Side-chain requirements of a minibinder against a Thiothrix DUF3368 domain-containing protein

The site considered here, on a DUF3368 domain-containing protein from Thiothrix, poses a problem of mixed chemistry. Its helices and strands present aliphatic and aromatic groups among arginines, lysines and glutamines. A binder must cover nonpolar surface while leaving the polar groups either solvated or suitably paired, and must do both from one folded backbone.

The target sequence is: MAVIISDTGPLLALAGVEQLVILKTLFKTVLVPNAVYQECLAKRDRAAVLIEQAIDQGWLKVEVVTSTEDFPLCLGAGEQEAMQLAINYEQALLIMDDRLARREAMQRQLNFVGTVRVLWLAQQQGLLSNAVQVIDAMAANGYYISKKLLDELT

The starting design, a 78-residue minibinder, is: NSMEEELERMIKENMRKMEKLIAKKQKEGDTELFIRAAPVYIALENLLNAGDYIEITDEEKARELMKLKREVEELLRQ

Every structure and binding outcome described here is computed, and none has been measured. The variants form a ranked series in which each step makes one edit to the incumbent, the best design so far, and is compared with it. Residues of the target are always identified as such, and all others belong to the binder.

Step 1. The N46W edit compromises predicted affinity for the target. It replaces a small polar amide in helix 2 with a bulky indole. Neither the starting design nor the variant can be placed reliably on the target, so the loss cannot be assigned to a contact. N46 is retained.

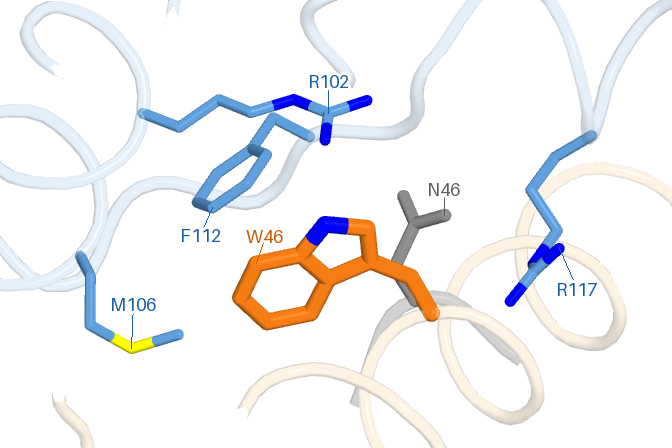
N46W with target R102, M106, F112 and R117, the old binder laid onto the new pose; in the close-ups the old side chain is gray, the new one orange and target residues blue. Throughout, dashed lines are the polar contacts of just the one model drawn; the description keeps to bonds found in a majority of the models.

Step 2. For the I42R variant, the computed verdict is an impaired binder. A branched hydrocarbon in helix 2 gives way to a long, positively charged side chain, which would be costly to bury without a partner. That explanation is tentative, because the docking is uncertain both before and after the edit. The incumbent stands.

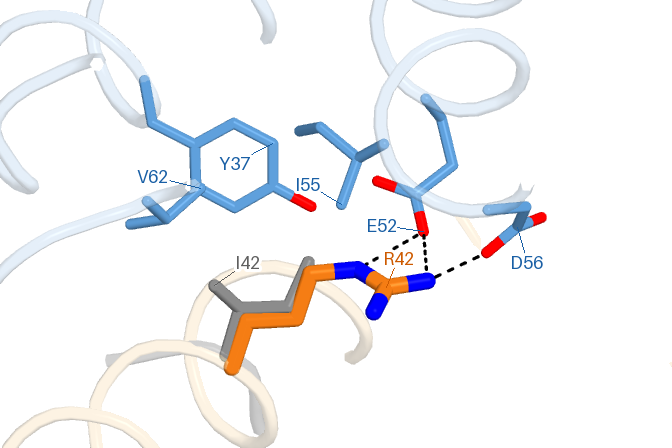
I42R with target Y37, E52, I55, D56 and V62, the old binder superposed on the new pose.

Step 3. Predicted affinity after Y41K is reduced. Helix 2 gives up an aromatic ring and its hydroxyl for a flexible chain ending in a positive charge. With no dependable binding geometry for either design, it is unclear which of these changes matters, and Y41 stays.

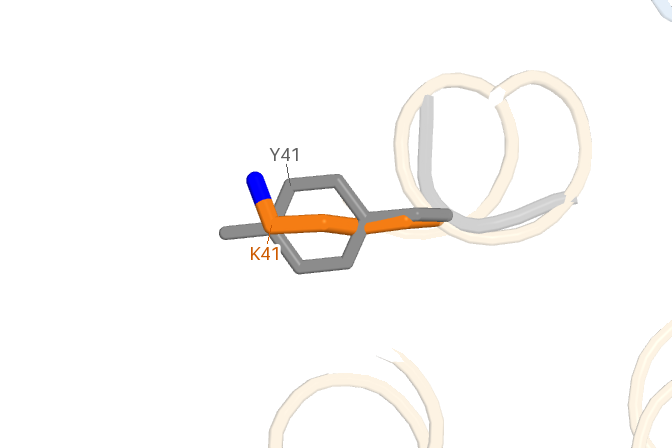
Y41K, with the old binder overlaid on the new pose and no target residue near enough to draw.

Step 4. The D52A variant is predicted to lose affinity. The edit removes a carboxylate late in helix 2 and leaves a methyl group. Alanine generally suits a helix, but the binder still lacks a well-defined position on the target, and no contact accounts for the result. The edit is dropped.

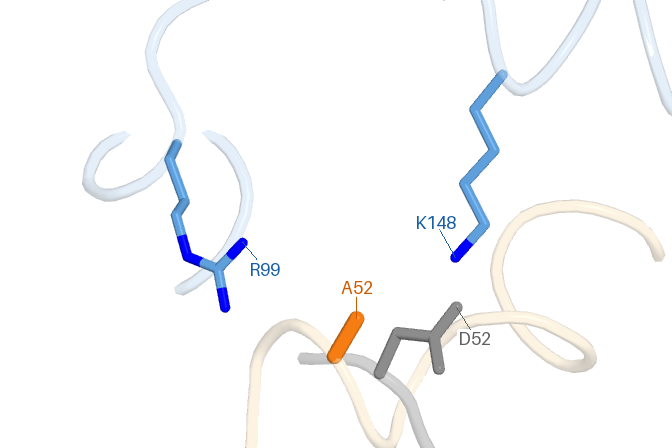
D52A with target R99 and K148.

Step 5. Modelled engagement of the target by the A50Y variant wanes. A large phenolic side chain replaces a methyl group in helix 2. The position may have little room to spare, although neither model is certain enough to show crowding. A50 is kept.

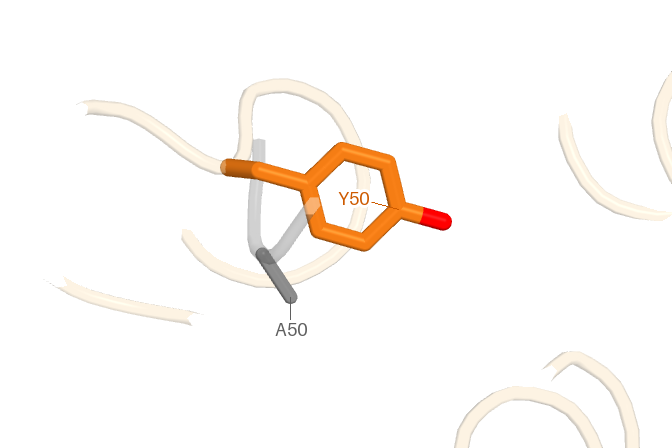
A50Y, with the old binder laid onto the new pose and no target residue within drawing distance.

Step 6. For the I54L variant, expected affinity relative to the incumbent falls. This loop residue keeps its size and hydrophobicity, while its branch point moves one carbon away from the backbone. Shape may therefore matter here, but the placement of both designs is too doubtful to say how. The edit is not adopted.

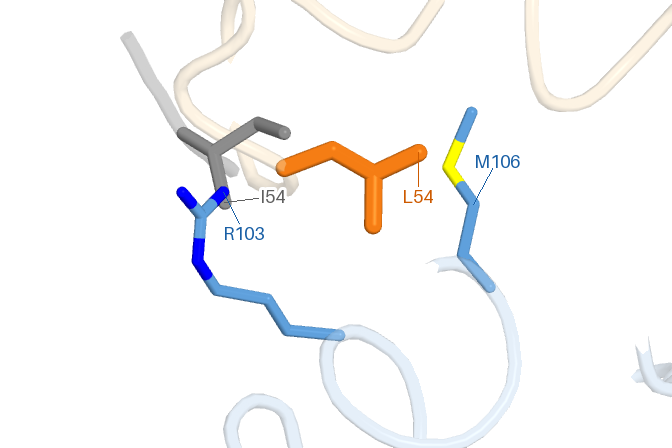
I54L with target R103 and M106, the old binder superposed on the new pose.

Step 7. The F34M edit weakens predicted binding. Methionine keeps this helix 2 position nonpolar, but offers a flexible thioether in place of a flat, rigid ring. Neither complex is modelled well enough to identify a lost interaction, and the starting design remains the incumbent.

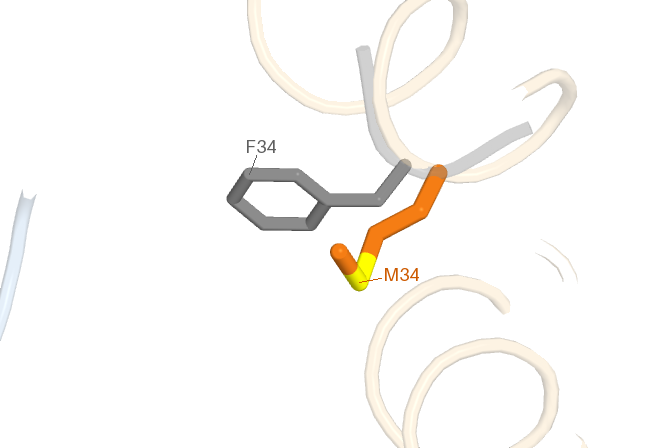
F34M, with the old binder overlaid on the new pose and no target residue close enough to appear.

Step 8. The computed verdict on N46V is an impaired binder. Valine, like the much larger tryptophan tried at this helix 2 position, lacks the amide of asparagine. The shared result suggests that the polar group matters more than size, though the docking again remains unresolved. N46 stays.

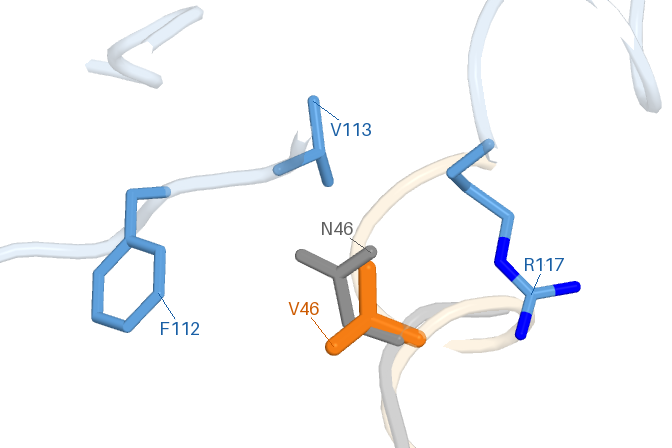
N46V with target F112, V113 and R117, the old binder laid onto the new pose.

Step 9. Predicted affinity after Q26F is greatly improved. With glutamine at this helix 1 position the binder has no reliable placement, whereas with phenylalanine it docks, resting the ring against target T25, Q125 and L127. The ring plausibly supplies a hydrophobic anchor, covering the leucine and the nonpolar parts of its neighbours at less cost in desolvation than an amide would incur. Q26F is carried forward in the new incumbent.

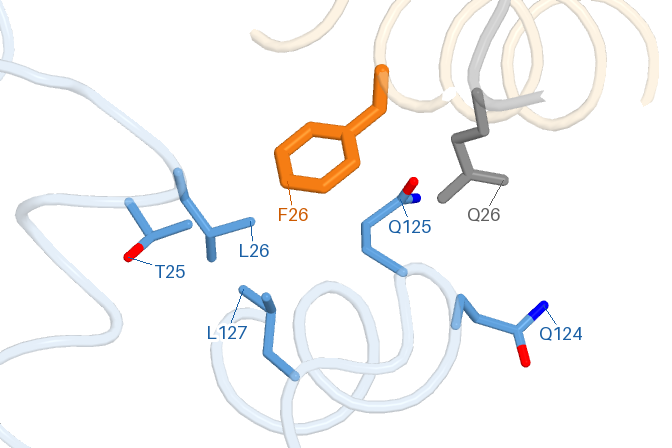
Q26F with target T25, L26, Q124, Q125 and L127.

Step 10. The F34N variant loses much of its predicted affinity. In the incumbent, F34 lies against target L26, next to the patch covered by the binder's F26. A short, polar asparagine is a poor partner for leucine, and the variant no longer docks convincingly. Together with the earlier methionine result, this suggests a need for a broad nonpolar ring. F34 is retained.

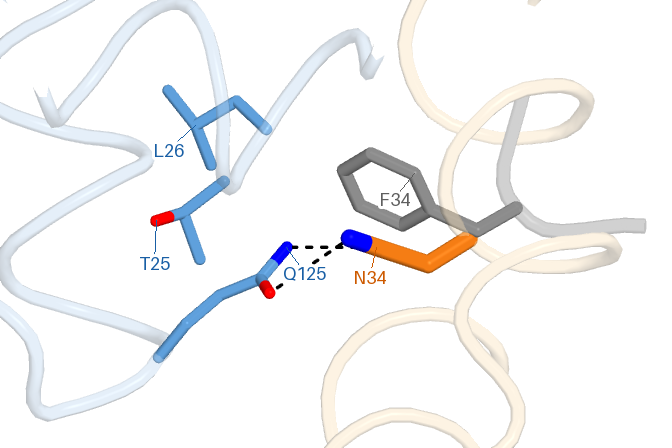
F34N with target T25, L26 and Q125.

Step 11. Modelled engagement by the I54T variant wanes sharply. From its loop, I54 contacts M106 and Q107 on a target helix, and with threonine in its place the whole binding mode becomes uncertain. Threonine preserves the branching but is shorter and carries a hydroxyl, so it probably offers too little hydrocarbon to the methionine. The incumbent is unchanged.

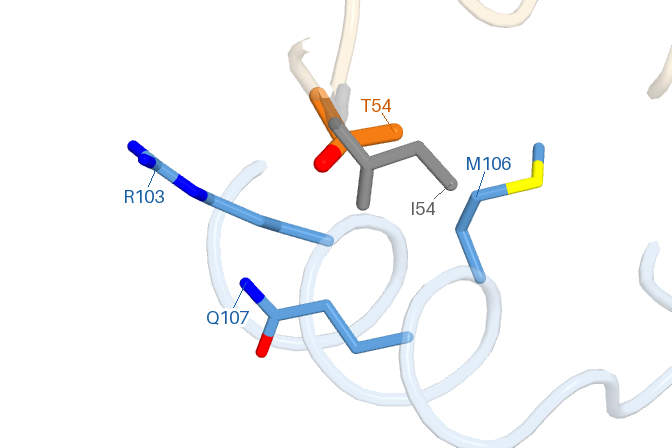
I54T with target R103, M106 and Q107.

Step 12. For the D52F variant, predicted affinity falls relative to the incumbent. The backbone at position 52 hydrogen-bonds to target R99 both before and after the edit, so the contacts do not explain the decline. Since alanine was also unfavourable, one inference is that a negative charge is useful near this basic part of the target. D52 is kept.

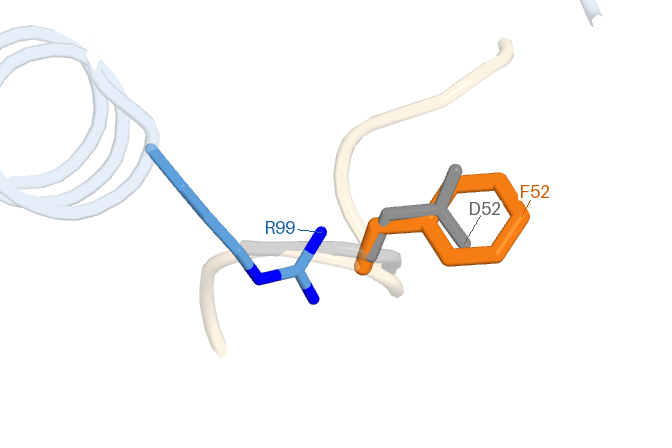
D52F with target R99.

Step 13. The E45K edit severely compromises predicted affinity. In the incumbent, E45 in helix 2 forms a salt bridge with target R117. Lysine removes that pairing and would set a positive charge beside the arginine, a likely reason why the variant cannot be positioned with confidence. The edit is discarded.

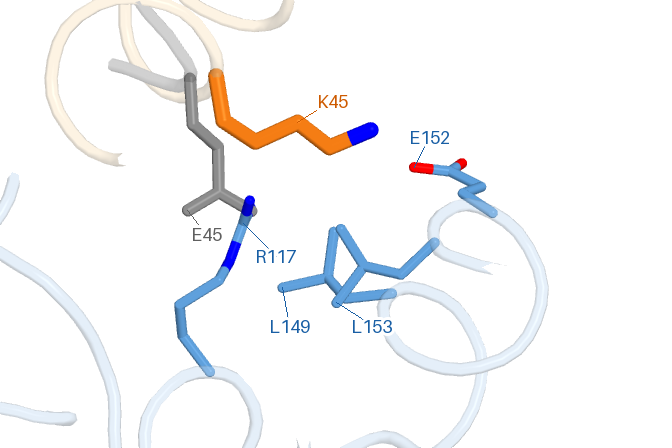
E45K with target R117, L149, E152 and L153.

Step 14. For I54L, now made in the presence of F26, the computed verdict is a greatly impaired binder. Isoleucine sits against target M106 and Q107, whereas the leucine variant has no trustworthy docking. The same edit has now lost in two backgrounds. Taken with threonine, it implies that this loop position needs both the nonpolar bulk and the particular branching of isoleucine, which is retained.

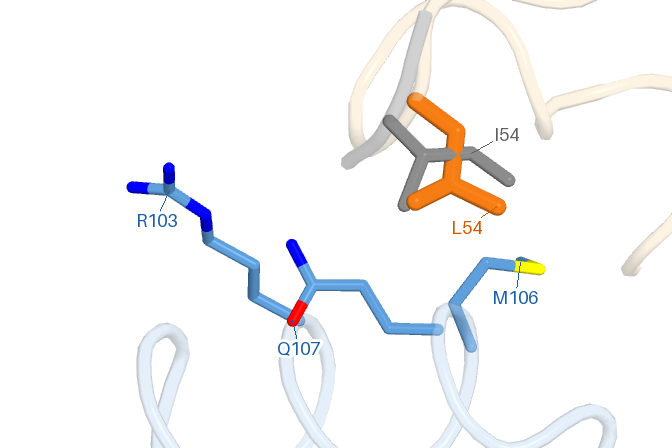
I54L with target R103, M106 and Q107.

Step 15. Expected affinity after P39I is much improved. Proline in helix 2 contacts target A2, while isoleucine instead meets Q91 and L93 on a target strand. The larger hydrocarbon suits the leucine, and restoring a backbone NH may also regularise the helix. Elsewhere, F26 gains contact with target L26, F34 reaches target F27, and D52 forms a salt bridge with target K148. In exchange, I35 leaves target K28 and Y41 loses its hydrogen bond to target R117. The benefit may thus reflect a resettling of the interface as well as local packing. P39I joins Q26F in the incumbent.

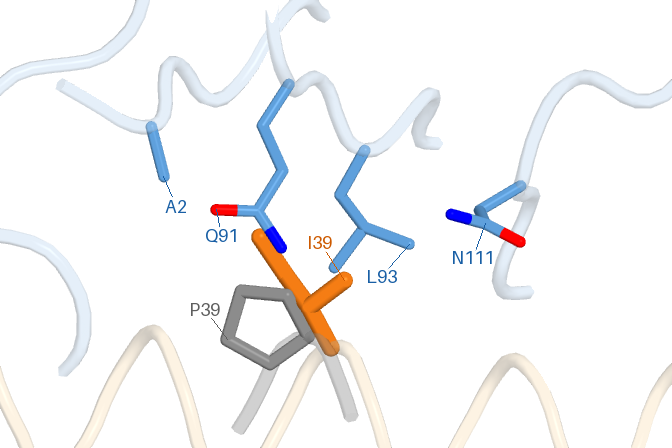
P39I with target A2, Q91, L93 and N111.

Step 16. The A23P variant roughly keeps its predicted affinity. Alanine and proline alike only graze target Q125 from helix 1, while F34 trades its contact with target F27 for one with target Q125. The peripheral location probably explains the tolerance, although proline within a helix is ordinarily a risk to folding. The edit is not carried forward.

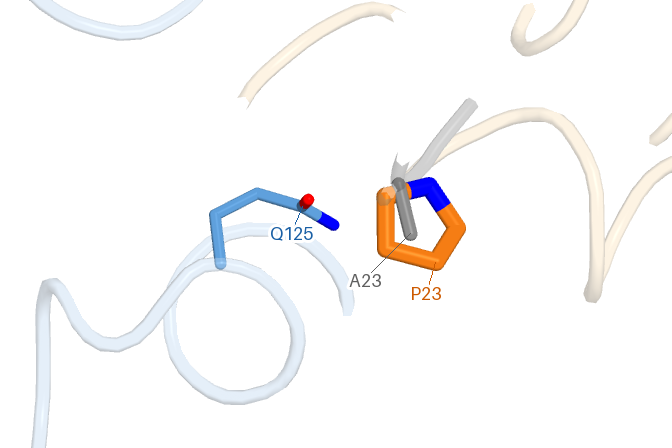
A23P with target Q125.

Step 17. Modelled engagement by the I42F variant intensifies. Isoleucine covers the target strand residues L93 and V113, and phenylalanine keeps these contacts while extending to target R117. In addition, I35 now meets target I4, I39 reaches target A92, and Y41 recovers its hydrogen bond to target R117. A ring appears well suited to a hydrophobic patch bordered by arginine, a setting that would also disfavour the positive charge tried here earlier. I42F is adopted.

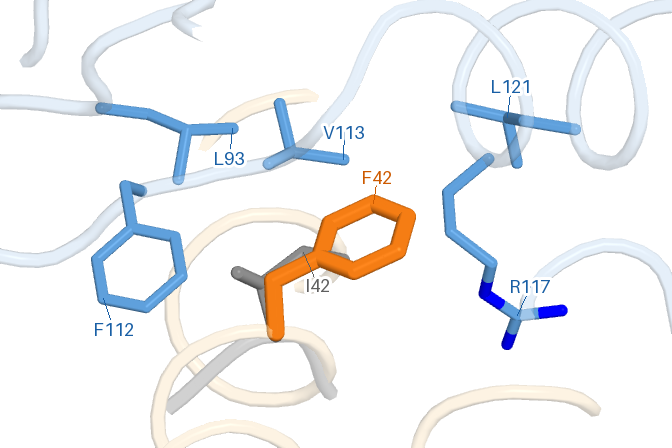
I42F with target L93, F112, V113, R117 and L121.

The best design of the series combines Q26F, P39I and I42F, and is predicted to bind far better than the starting design, through a confidently modelled interface.

Its sequence is: NSMEEELERMIKENMRKMEKLIAKKFKEGDTELFIRAAIVYFALENLLNAGDYIEITDEEKARELMKLKREVEELLRQ

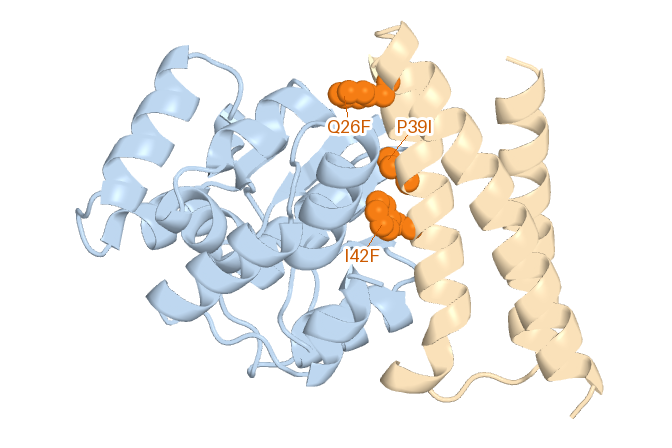
The whole final complex, with the target pale blue, the binder pale orange and the side chains changed by Q26F, P39I and I42F as orange spheres.

The predictions favour a binder that lays an extended nonpolar surface across this target. At one end, aromatic rings at positions 26 and 34 together cover target L26, F27, Q125 and L127. In the middle, isoleucine at 39 and phenylalanine at 42 lie over the target strands around L93 and V113. At the other end, isoleucine at 54 fits against target M106 and Q107. Its neighbour Y53 lies among target R99, R102, R103, M106 and F112, although no edit tests its contribution.

The favoured polar residues are those with a partner in the final model. Acidic side chains at 45 and 52 pair with target R117 and K148 respectively, Y41 hydrogen-bonds to target R117 while resting on target W120, and N46 hydrogen-bonds to the backbone of target F112.

The predictions argue most strongly against reversing the charge at 45, placing a small polar residue at 34, or exchanging isoleucine at 54 even for leucine or threonine. They also disfavour glutamine at 26, proline at 39 and loss of the acid at 52. Positive charge at 41 or 42, methionine at 34, hydrophobic replacements at 46 and tyrosine at 50 are likewise best avoided, though that evidence comes only from designs whose placement on the target is uncertain.